User: My target is a PRC-barrel domain-containing protein, possibly just one domain of it, and my binder is a nanobody. What is the site like?

Target: MVSMLAEITELYDTKVYSDKGILIGAVKDIILDTDEQSIYGLYIENTNQDLVEGGSAISIPFRWIKAVGEIILLKKFPQKVKVPQTKDEI

Starting nanobody: DVQLVESGGGLVQAGGSLRLSCAASGFTFSINSMYWGRQAPGKGREWVSDINFLGTKKYYASSVKGRFTISRDNAKNTLYLQMNNLKPEDTALYYCVKRIPGFLSVDRVWGQGTQVTVSS

This is the structural model for those sequences.
């Protein structure tokens, strides 16, 4: 089996689907982890309100990705994500 | 500690220009996407523009598109906002913003802000 490298720029705007094939949203940005010399995950805005409360922005850990192609498929995703209210943002 | 220090604000007449700077420290700037937000008197905070860490994706709120230009200089750890054709409704405290990713969540760090006042 031959591994293929993917360019990070090709991930932008790629649609992300839950393990049940439900659209979560599109990749807005890629989050890097300098401590691990790796990709931490995907940043998604304007998420599907059926899956993410309020359509809130989320970051999805990279280890949750099952497949990357014309779309991104996750190997798991909660039935409903409740985003905690942020603390004072000062 | 993450620190974001904005500068370049001031009083300017409508139609004028200003260039805001944000000096960043306490994190690896060159791999972090950055944002400008603003808060007008008596209003909530508003997203203005963002730029990815590569500088290849730039986004603008509709109210500023065509007038504002976001840019970055990764060698100087500095984020910029060029504001042209300023209007009184652009009067606000302008903030440099960094995301803090969490598990299925996102938090943010805001600078102290730089005041922009546009007189008619």
């Amino acid at each position: 089996m031959v591994s293929m490298l993917a360019e990070i720029t090709e991930l932008y705007d790629t649609k992300v689907y839950s393990d049940k094939g439900i659209l979560i949203g599109a990749v807005k940005d890629i989050i890097l982890d300098t401590d691990e010399q790796s990709i931490y995950g995907l940043y998604i805005e304007n998420t599907n309100q059926d899956l993410v409360e309020g359509g809130s922005a989320i970051s999805i850990p990279f280890r949750w990705i099952k497949a990357v192609g014309e779309i991104i498929l996750l190997k798991k995703f909660p039935q409903k994500v409740k985003v905690p209210q942020t603390k004072d943002e000062i | 500690d993450v620190q974001l220090v904005e500068s370049g604000g001031g009083l300017v007449q409508a139609g004028g220009s200003l260039r805001l700077s944000c000096a960043a420290s306490g994190f690896t700037f060159s791999i972090n996407s950055m944002y400008w937000g603003r808060q007008a008197p008596g209003k909530g905070r508003e997203w203005v523009s963002d730029i990815n860490f590569l500088g290849t994706k730039k986004y603008y709120a509709s109210s500023v598109k065509g007038r504002f230009t976001i840019s970055r200089d990764n060698a100087k750890n500095t984020l910029y906002l060029q504001m042209n054709n300023l209007k009184p409704e652009d009067t606000a405290l302008y903030y440099c913003v960094k995301r803090i990713p969490g598990f299925l969540s996102v938090d943010r760090v805001w600078g102290q802000g730089t005041q922009v006042t546009v007189s008619s």

Expert: The site spans strands, loops and helical segments, mixing nonpolar and aromatic target residues such as Leu32, Tyr43 and Trp64 with charged ones such as Lys28 and Asp29. Numbering is sequential along each chain, not by an antibody scheme. All structures and binding effects here are computed, not measured.

User: The starting design is our baseline. Its Ser33 in CDR1 hydrogen-bonds to target Asp29, and Val106 in CDR3 rests against target Tyr43 and Ile58. How would S33I with V106A change the interaction?

Expert: It is predicted to weaken it greatly, leaving no reliable pose. Isoleucine cannot make serine's hydrogen bond, and alanine covers less nonpolar surface than valine, so either mutation could be responsible.

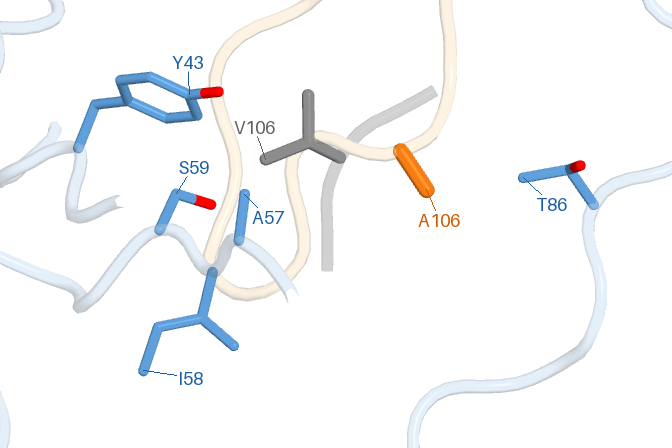
V106A laid onto the baseline pose, with the old side chain gray, the new one orange and target residues including Tyr43 and Ile58 blue. The close-ups each come from a single predicted structure, whose polar contacts are dashed; the text counts only contacts that most of the models share.

User: In CDR3, Arg99 pairs with target Asp29 and Glu45 and contacts Tyr43, Pro101 touches target Ile31 and Tyr40, and Gly102's backbone bonds to target Ser59. Is my colleague right that a candidate with R99K, P101Y and G102Q binds more poorly?

Expert: No, predicted binding is comparable, and the baseline stays. Lys99 loses the salt bridges but still touches target Tyr43, Tyr101 lies against target Ile31, Tyr43 and Ser59, and Gln102 keeps the backbone bond. The added packing may offset the lost charge pairs.

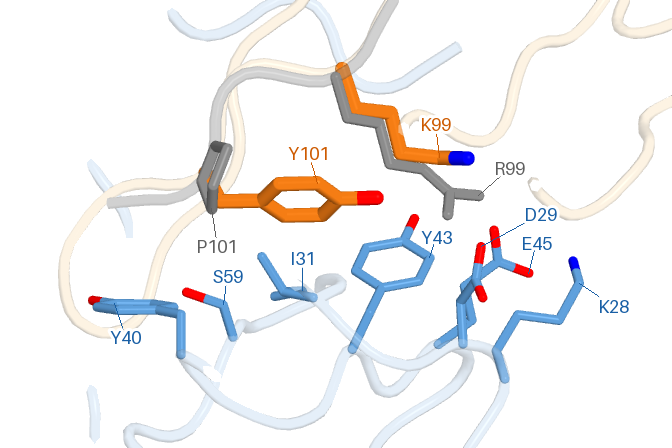
P101Y and R99K near target Asp29, Ile31, Tyr43 and Glu45.

User: Lys57 in CDR2 touches target Tyr12 and pairs with Asp13, while Phe103 in CDR3 sits on target Pro61 and Trp64. Do K57R and F103M cost us anything?

Expert: No, they gain predicted binding, and this candidate becomes the baseline. Both new residues keep the same partners, while framework Arg45 and Trp110 gain contacts with target Asp88. Arginine's flat tip may suit the tyrosine, or flexible methionine may settle better against the tryptophan, but neither effect is isolated.

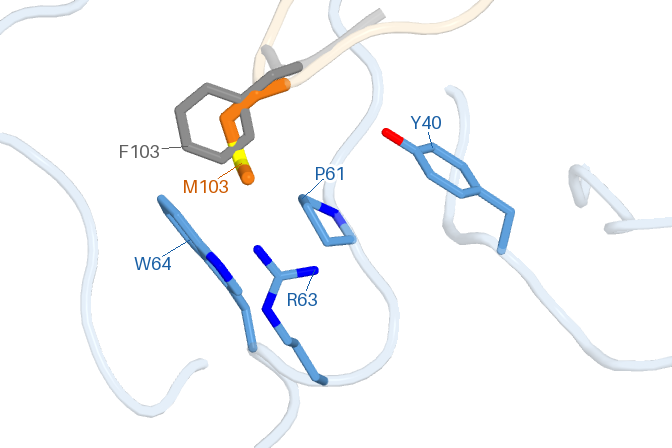
F103M beside target Pro61 and Trp64.

User: Binder Arg57 now pairs with target Asp13, Gly102 bonds to target Ser59, and Val106 touches target Tyr43, Ile58 and Ser59. How does a candidate with R57Y, G102S and V106T fare?

Expert: It fares far worse in the prediction, with no dependable placement. Tyrosine gives up a salt bridge, serine restricts a flexible backbone, and threonine brings a hydroxyl into a largely nonpolar contact. Any of these might contribute.

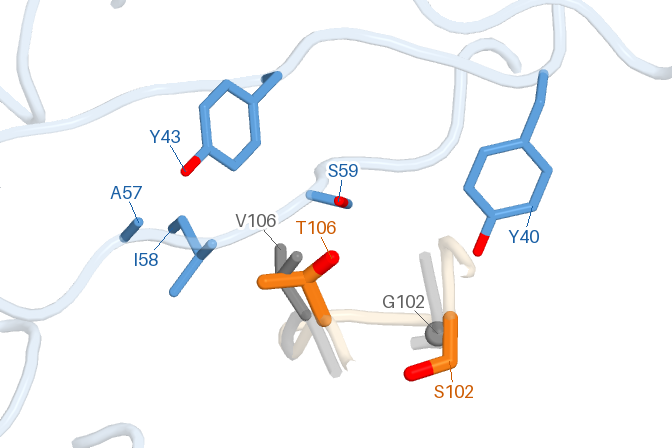
V106T and G102S near target Tyr43, Ile58 and Ser59.

User: Binder Arg99 contacts target Asp29 and Tyr43. Leu104 in CDR3 nestles among target Trp64, Pro78 and Val81, its backbone bonded to Ser59. How would R99Q with L104V change the interaction?

Expert: It would be expected to weaken it sharply, and no trustworthy pose emerges. Glutamine lacks the charge to pair with aspartate, and the shorter valine may not fill leucine's hydrophobic pocket.

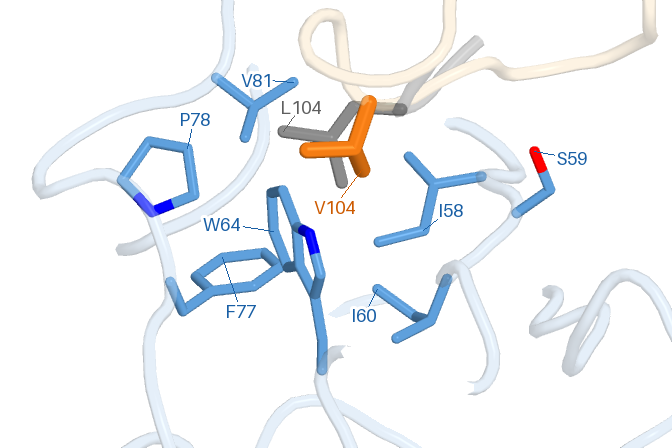
L104V among target Trp64, Phe77, Pro78 and Val81.

User: Asn52 in CDR2 hydrogen-bonds to target Tyr12, and Arg108 in CDR3 bonds to target Tyr43 and touches Ile90. My colleague thinks N52W with R108L binds more poorly. Is that true?

Expert: Yes, the prediction agrees, though the new contacts are too uncertain to describe. Tryptophan may crowd a small polar site, and leucine's side chain cannot hydrogen-bond.

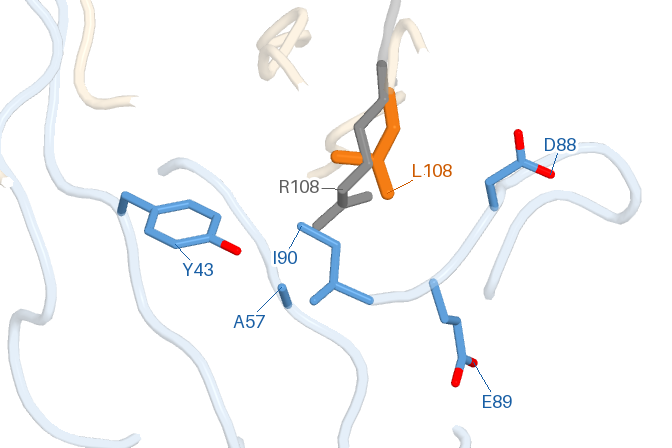
R108L near target Tyr43 and Ile90.

User: Does R99K alone cost us anything, given that the arginine pairs with target Asp29 and leans on Tyr43?

Expert: Yes, predicted binding drops. Lys99 hydrogen-bonds to target Tyr43 and touches Ile90 but loses the Asp29 salt bridge, and binder Arg108 loses its own bond to that tyrosine. Lysine's single amine probably cannot replace arginine's broad guanidinium group, and the accompanying mutations may have masked this earlier.

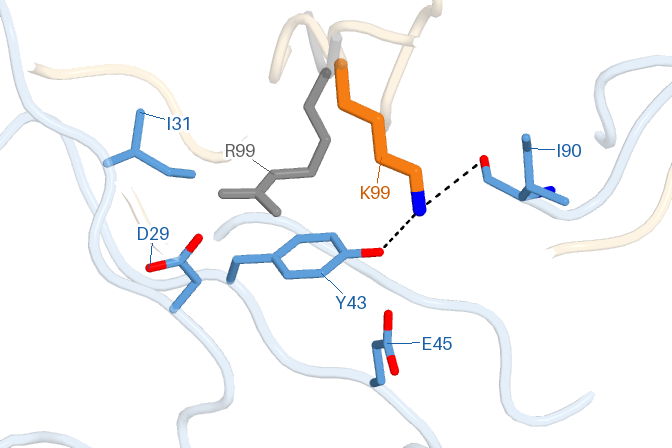
R99K near target Asp29, Tyr43 and Ile90.

User: How does a candidate with R99A and D107L fare? The arginine has those same partners, while Asp107 in CDR3 only grazes target Thr86.

Expert: It fares much worse in the modelling, without a settled binding position. Alanine removes both charge and reach at position 99, a plausible cause, though D107L may add to the loss.

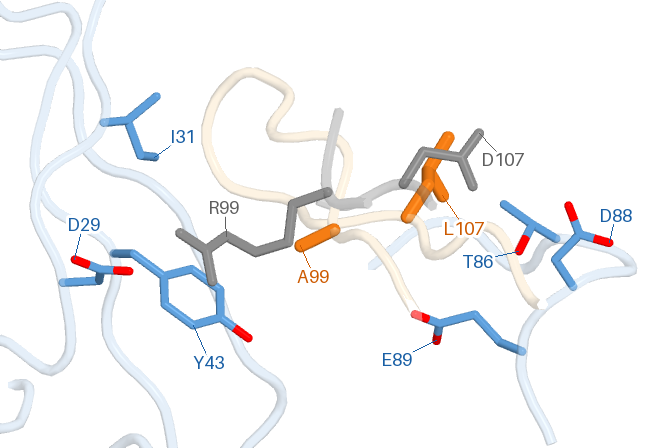
R99A and D107L near target Asp29, Tyr43 and Thr86.

User: How would S33H, replacing the serine that hydrogen-bonds to target Asp29, change the interaction?

Expert: It would weaken it severely, according to the prediction, and the binder can no longer be placed with confidence. The ring probably needs more room than this spot offers, which also fits the earlier candidate carrying isoleucine here.

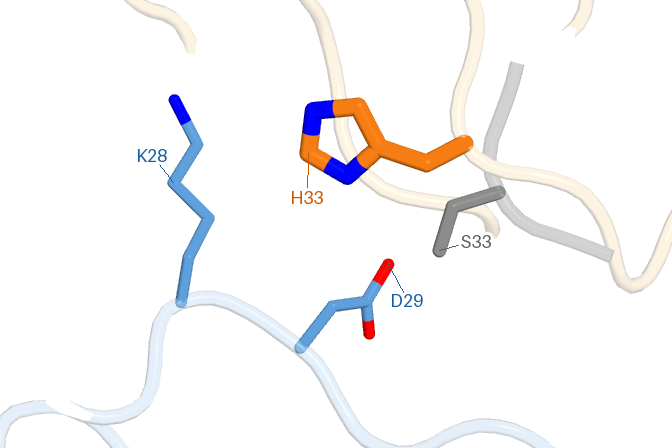
S33H beside target Lys28 and Asp29.

User: Ile31 in CDR1 touches target Leu32 and Thr34. In CDR3, Gly102 bonds to target Ser59 and Met103 sits on target Pro61 and Trp64. Is my colleague right that I31N, G102Y and M103I together bind more poorly?

Expert: No, this candidate is predicted to bind more strongly and becomes the baseline. Asn31 still touches target Leu32, and Tyr102 only brushes target Tyr40 and Ser59. Ile103 keeps methionine's partners and adds a backbone bond to target Tyr40. Binder Tyr35 and Arg45 also engage target Ile90, although binder Arg99 loses its Asp29 salt bridge. The gain may come from this wider adjustment, and no single mutation can be credited.

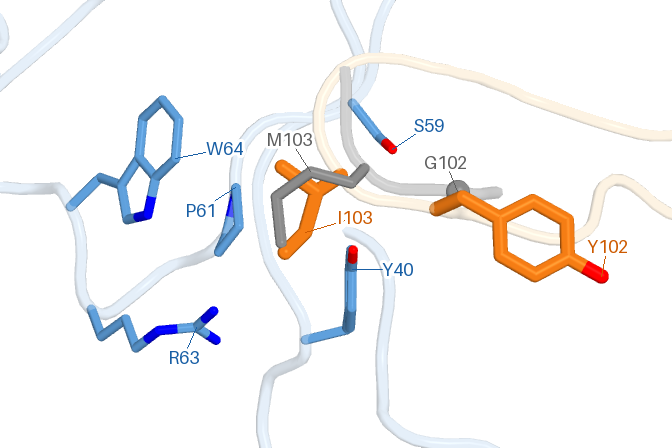
M103I and G102Y near target Tyr40, Ser59, Pro61 and Trp64.

User: Do F27L, N31Y and R57Y cost us anything? Phe27 in CDR1 has no lasting target contact, binder Asn31 touches target Leu32, and binder Arg57 contacts target Tyr12 and Asp13.

Expert: No cost is predicted; binding holds, and the baseline is unchanged. Leu27 makes no consistent contact either. Tyr31 reaches target Leu32, Thr34 and Gln37, while Tyr57 stays on target Tyr12 without the salt bridge. Extra packing may balance that loss.

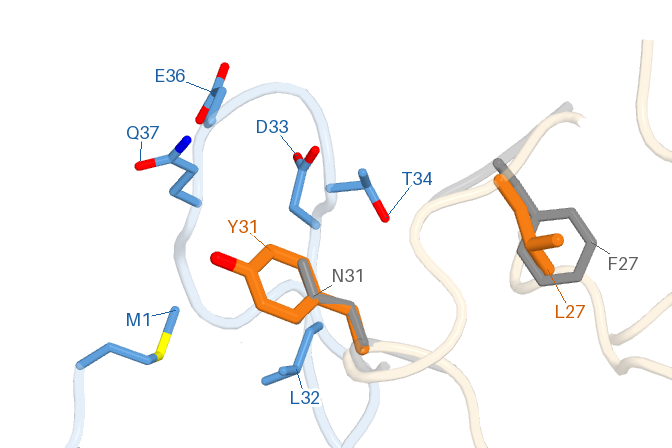
N31Y and F27L with target Leu32, Thr34 and Gln37.

User: In this baseline, binder Arg99 pairs with target Glu45 and both bonds to and rests on Tyr43. How does R99K fare here?

Expert: It fares worse in the prediction. Lys99 keeps those contacts, but binder Tyr35 and Arg45 let go of target Ile90. The local contacts don't explain the drop, so arginine may help position the surrounding interface.

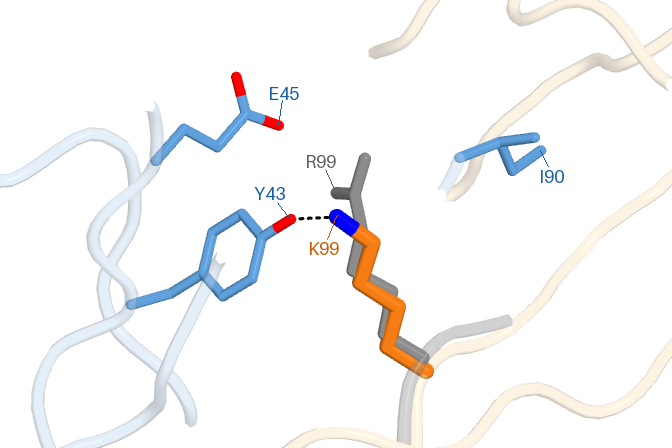
R99K near target Tyr43, Glu45 and Ile90.

User: Binder Pro101 lies against target Ile31 and Tyr40. How would P101E change the interaction?

Expert: It would greatly weaken the modelled interaction, leaving no convincing pose. Glutamate probably puts a charge against a nonpolar patch. Tyrosine is tolerated here in an earlier combination, so charge seems a likelier problem than losing proline's rigidity.

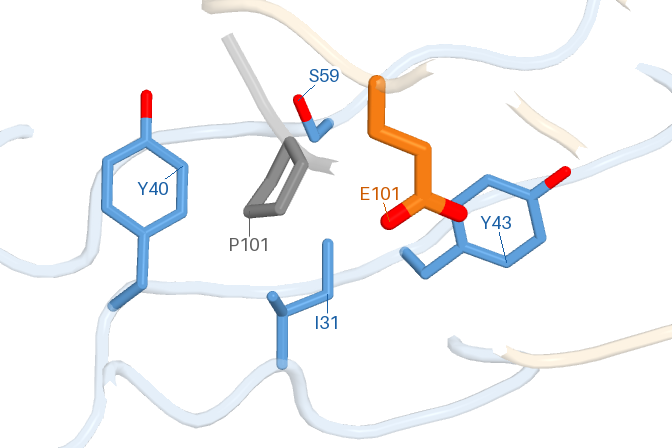
P101E near target Ile31, Tyr40 and Tyr43.

User: Binder Arg108 now bonds to the backbone of target Asp88 and Ile90 and rests on the latter. My colleague expects R108Y to bind more poorly. Do you agree?

Expert: No, predicted binding is stronger, and R108Y joins the baseline. Tyr108 hydrogen-bonds to target Tyr43. Elsewhere, binder Asn31 bonds to the backbone of target Asp33, Phe53 reaches target Ile8, and Arg99 returns to target Asp29, while some contacts with target Asp88 and Ile90 disappear. The stiffer side chain may seat the binder better against the target's strands.

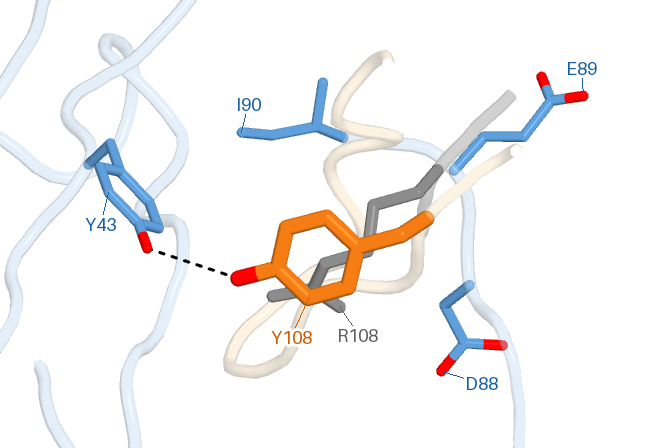
R108Y near target Tyr43, Asp88 and Ile90.

User: Binder Asn52 touches and hydrogen-bonds to target Tyr12. Does N52R cost us anything?

Expert: Yes, a great deal of predicted binding is lost. Arg52 still touches target Tyr12, pairs with Asp29 and bonds to the Lys28 backbone. However, it loses the hydrogen bond to the tyrosine and sits near the lysine's positive charge, while binder Tyr59 loses contact with that lysine. Repulsion and crowding probably outweigh the new salt bridge.

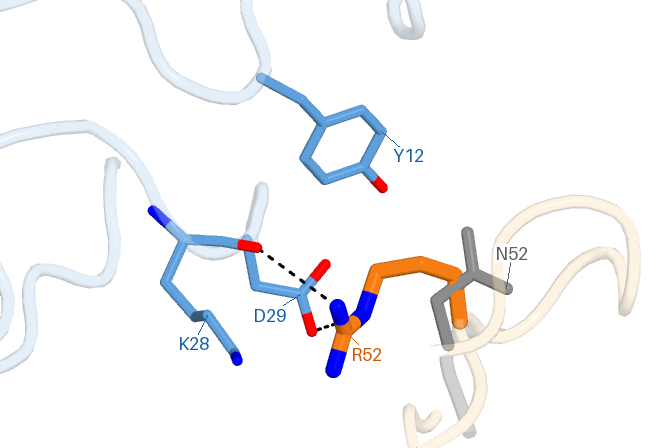
N52R beside target Tyr12, Lys28 and Asp29.

User: Binder Asn31 contacts target Leu32 and Asp33, and Tyr102 now rests on target Lys87 and Asp88. Ser105 in CDR3 has backbone bonds to target Ser59 and touches Pro84. How does a candidate with N31I, Y102G and S105R fare?

Expert: It fares far worse in the prediction, and the pose shifts. Binder Ile31 touches target Leu32 and Thr34, and Gly102 and Arg105 bond through their backbones to target Ser59, but Ile103 loses a backbone bond to target Asp88. Removing the tyrosine or adding a bulky arginine may unsettle CDR3 against the target's tail, though the mutations' effects cannot be separated.

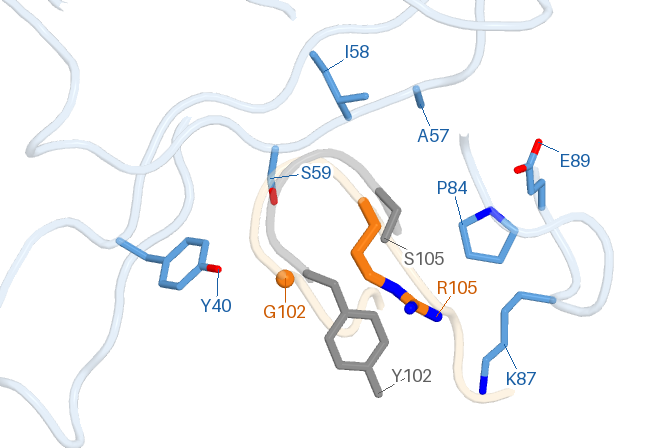
S105R and Y102G near target Ser59, Pro84 and Lys87.

User: Which candidate ranks best overall?

Expert: The one carrying I31N, K57R, G102Y, F103I and R108Y relative to the start. It is predicted to bind far better than the starting design, with a confidently modelled interface.

Its sequence: DVQLVESGGGLVQAGGSLRLSCAASGFTFSNNSMYWGRQAPGKGREWVSDINFLGTRKYYASSVKGRFTISRDNAKNTLYLQMNNLKPEDTALYYCVKRIPYILSVDYVWGQGTQVTVSS

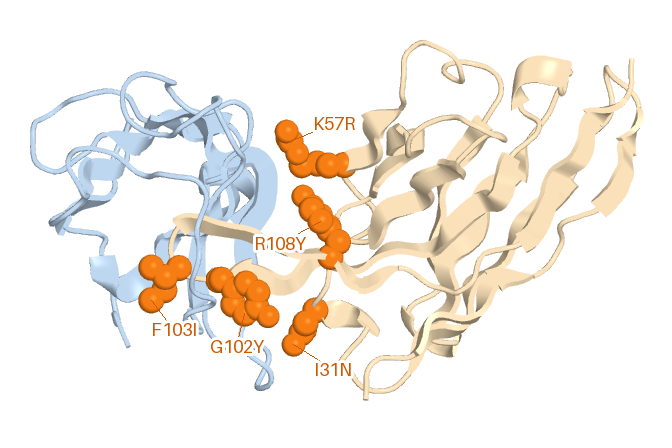
The whole final complex, with the target pale blue, the binder pale orange and side chains that differ from the start as orange spheres.

User: What does this target want from a binder?

Expert: The predictions favor a CDR3 whose backbone pairs with target Ser59 through positions 104 and 105, surrounded by nonpolar side chains. Binder Pro101 covers target Ile31, Ile103 and Leu104 flank target Trp64, and Val106 meets target Tyr43 and Ile58, though much of that evidence comes from combined mutations. Single mutations support arginine over lysine at binder position 99 and tyrosine over arginine at 108, both beside target Tyr43.

Outside CDR3, they favor small hydrogen-bonding residues: Ser33 facing target Asp29 and Asn52 facing target Tyr12. Binder positions 31 and 57 appear more tolerant. They argue against bulk at 33 or 52, an added positive charge at 52 beside target Lys28, a negative charge at 101, and giving up Arg99.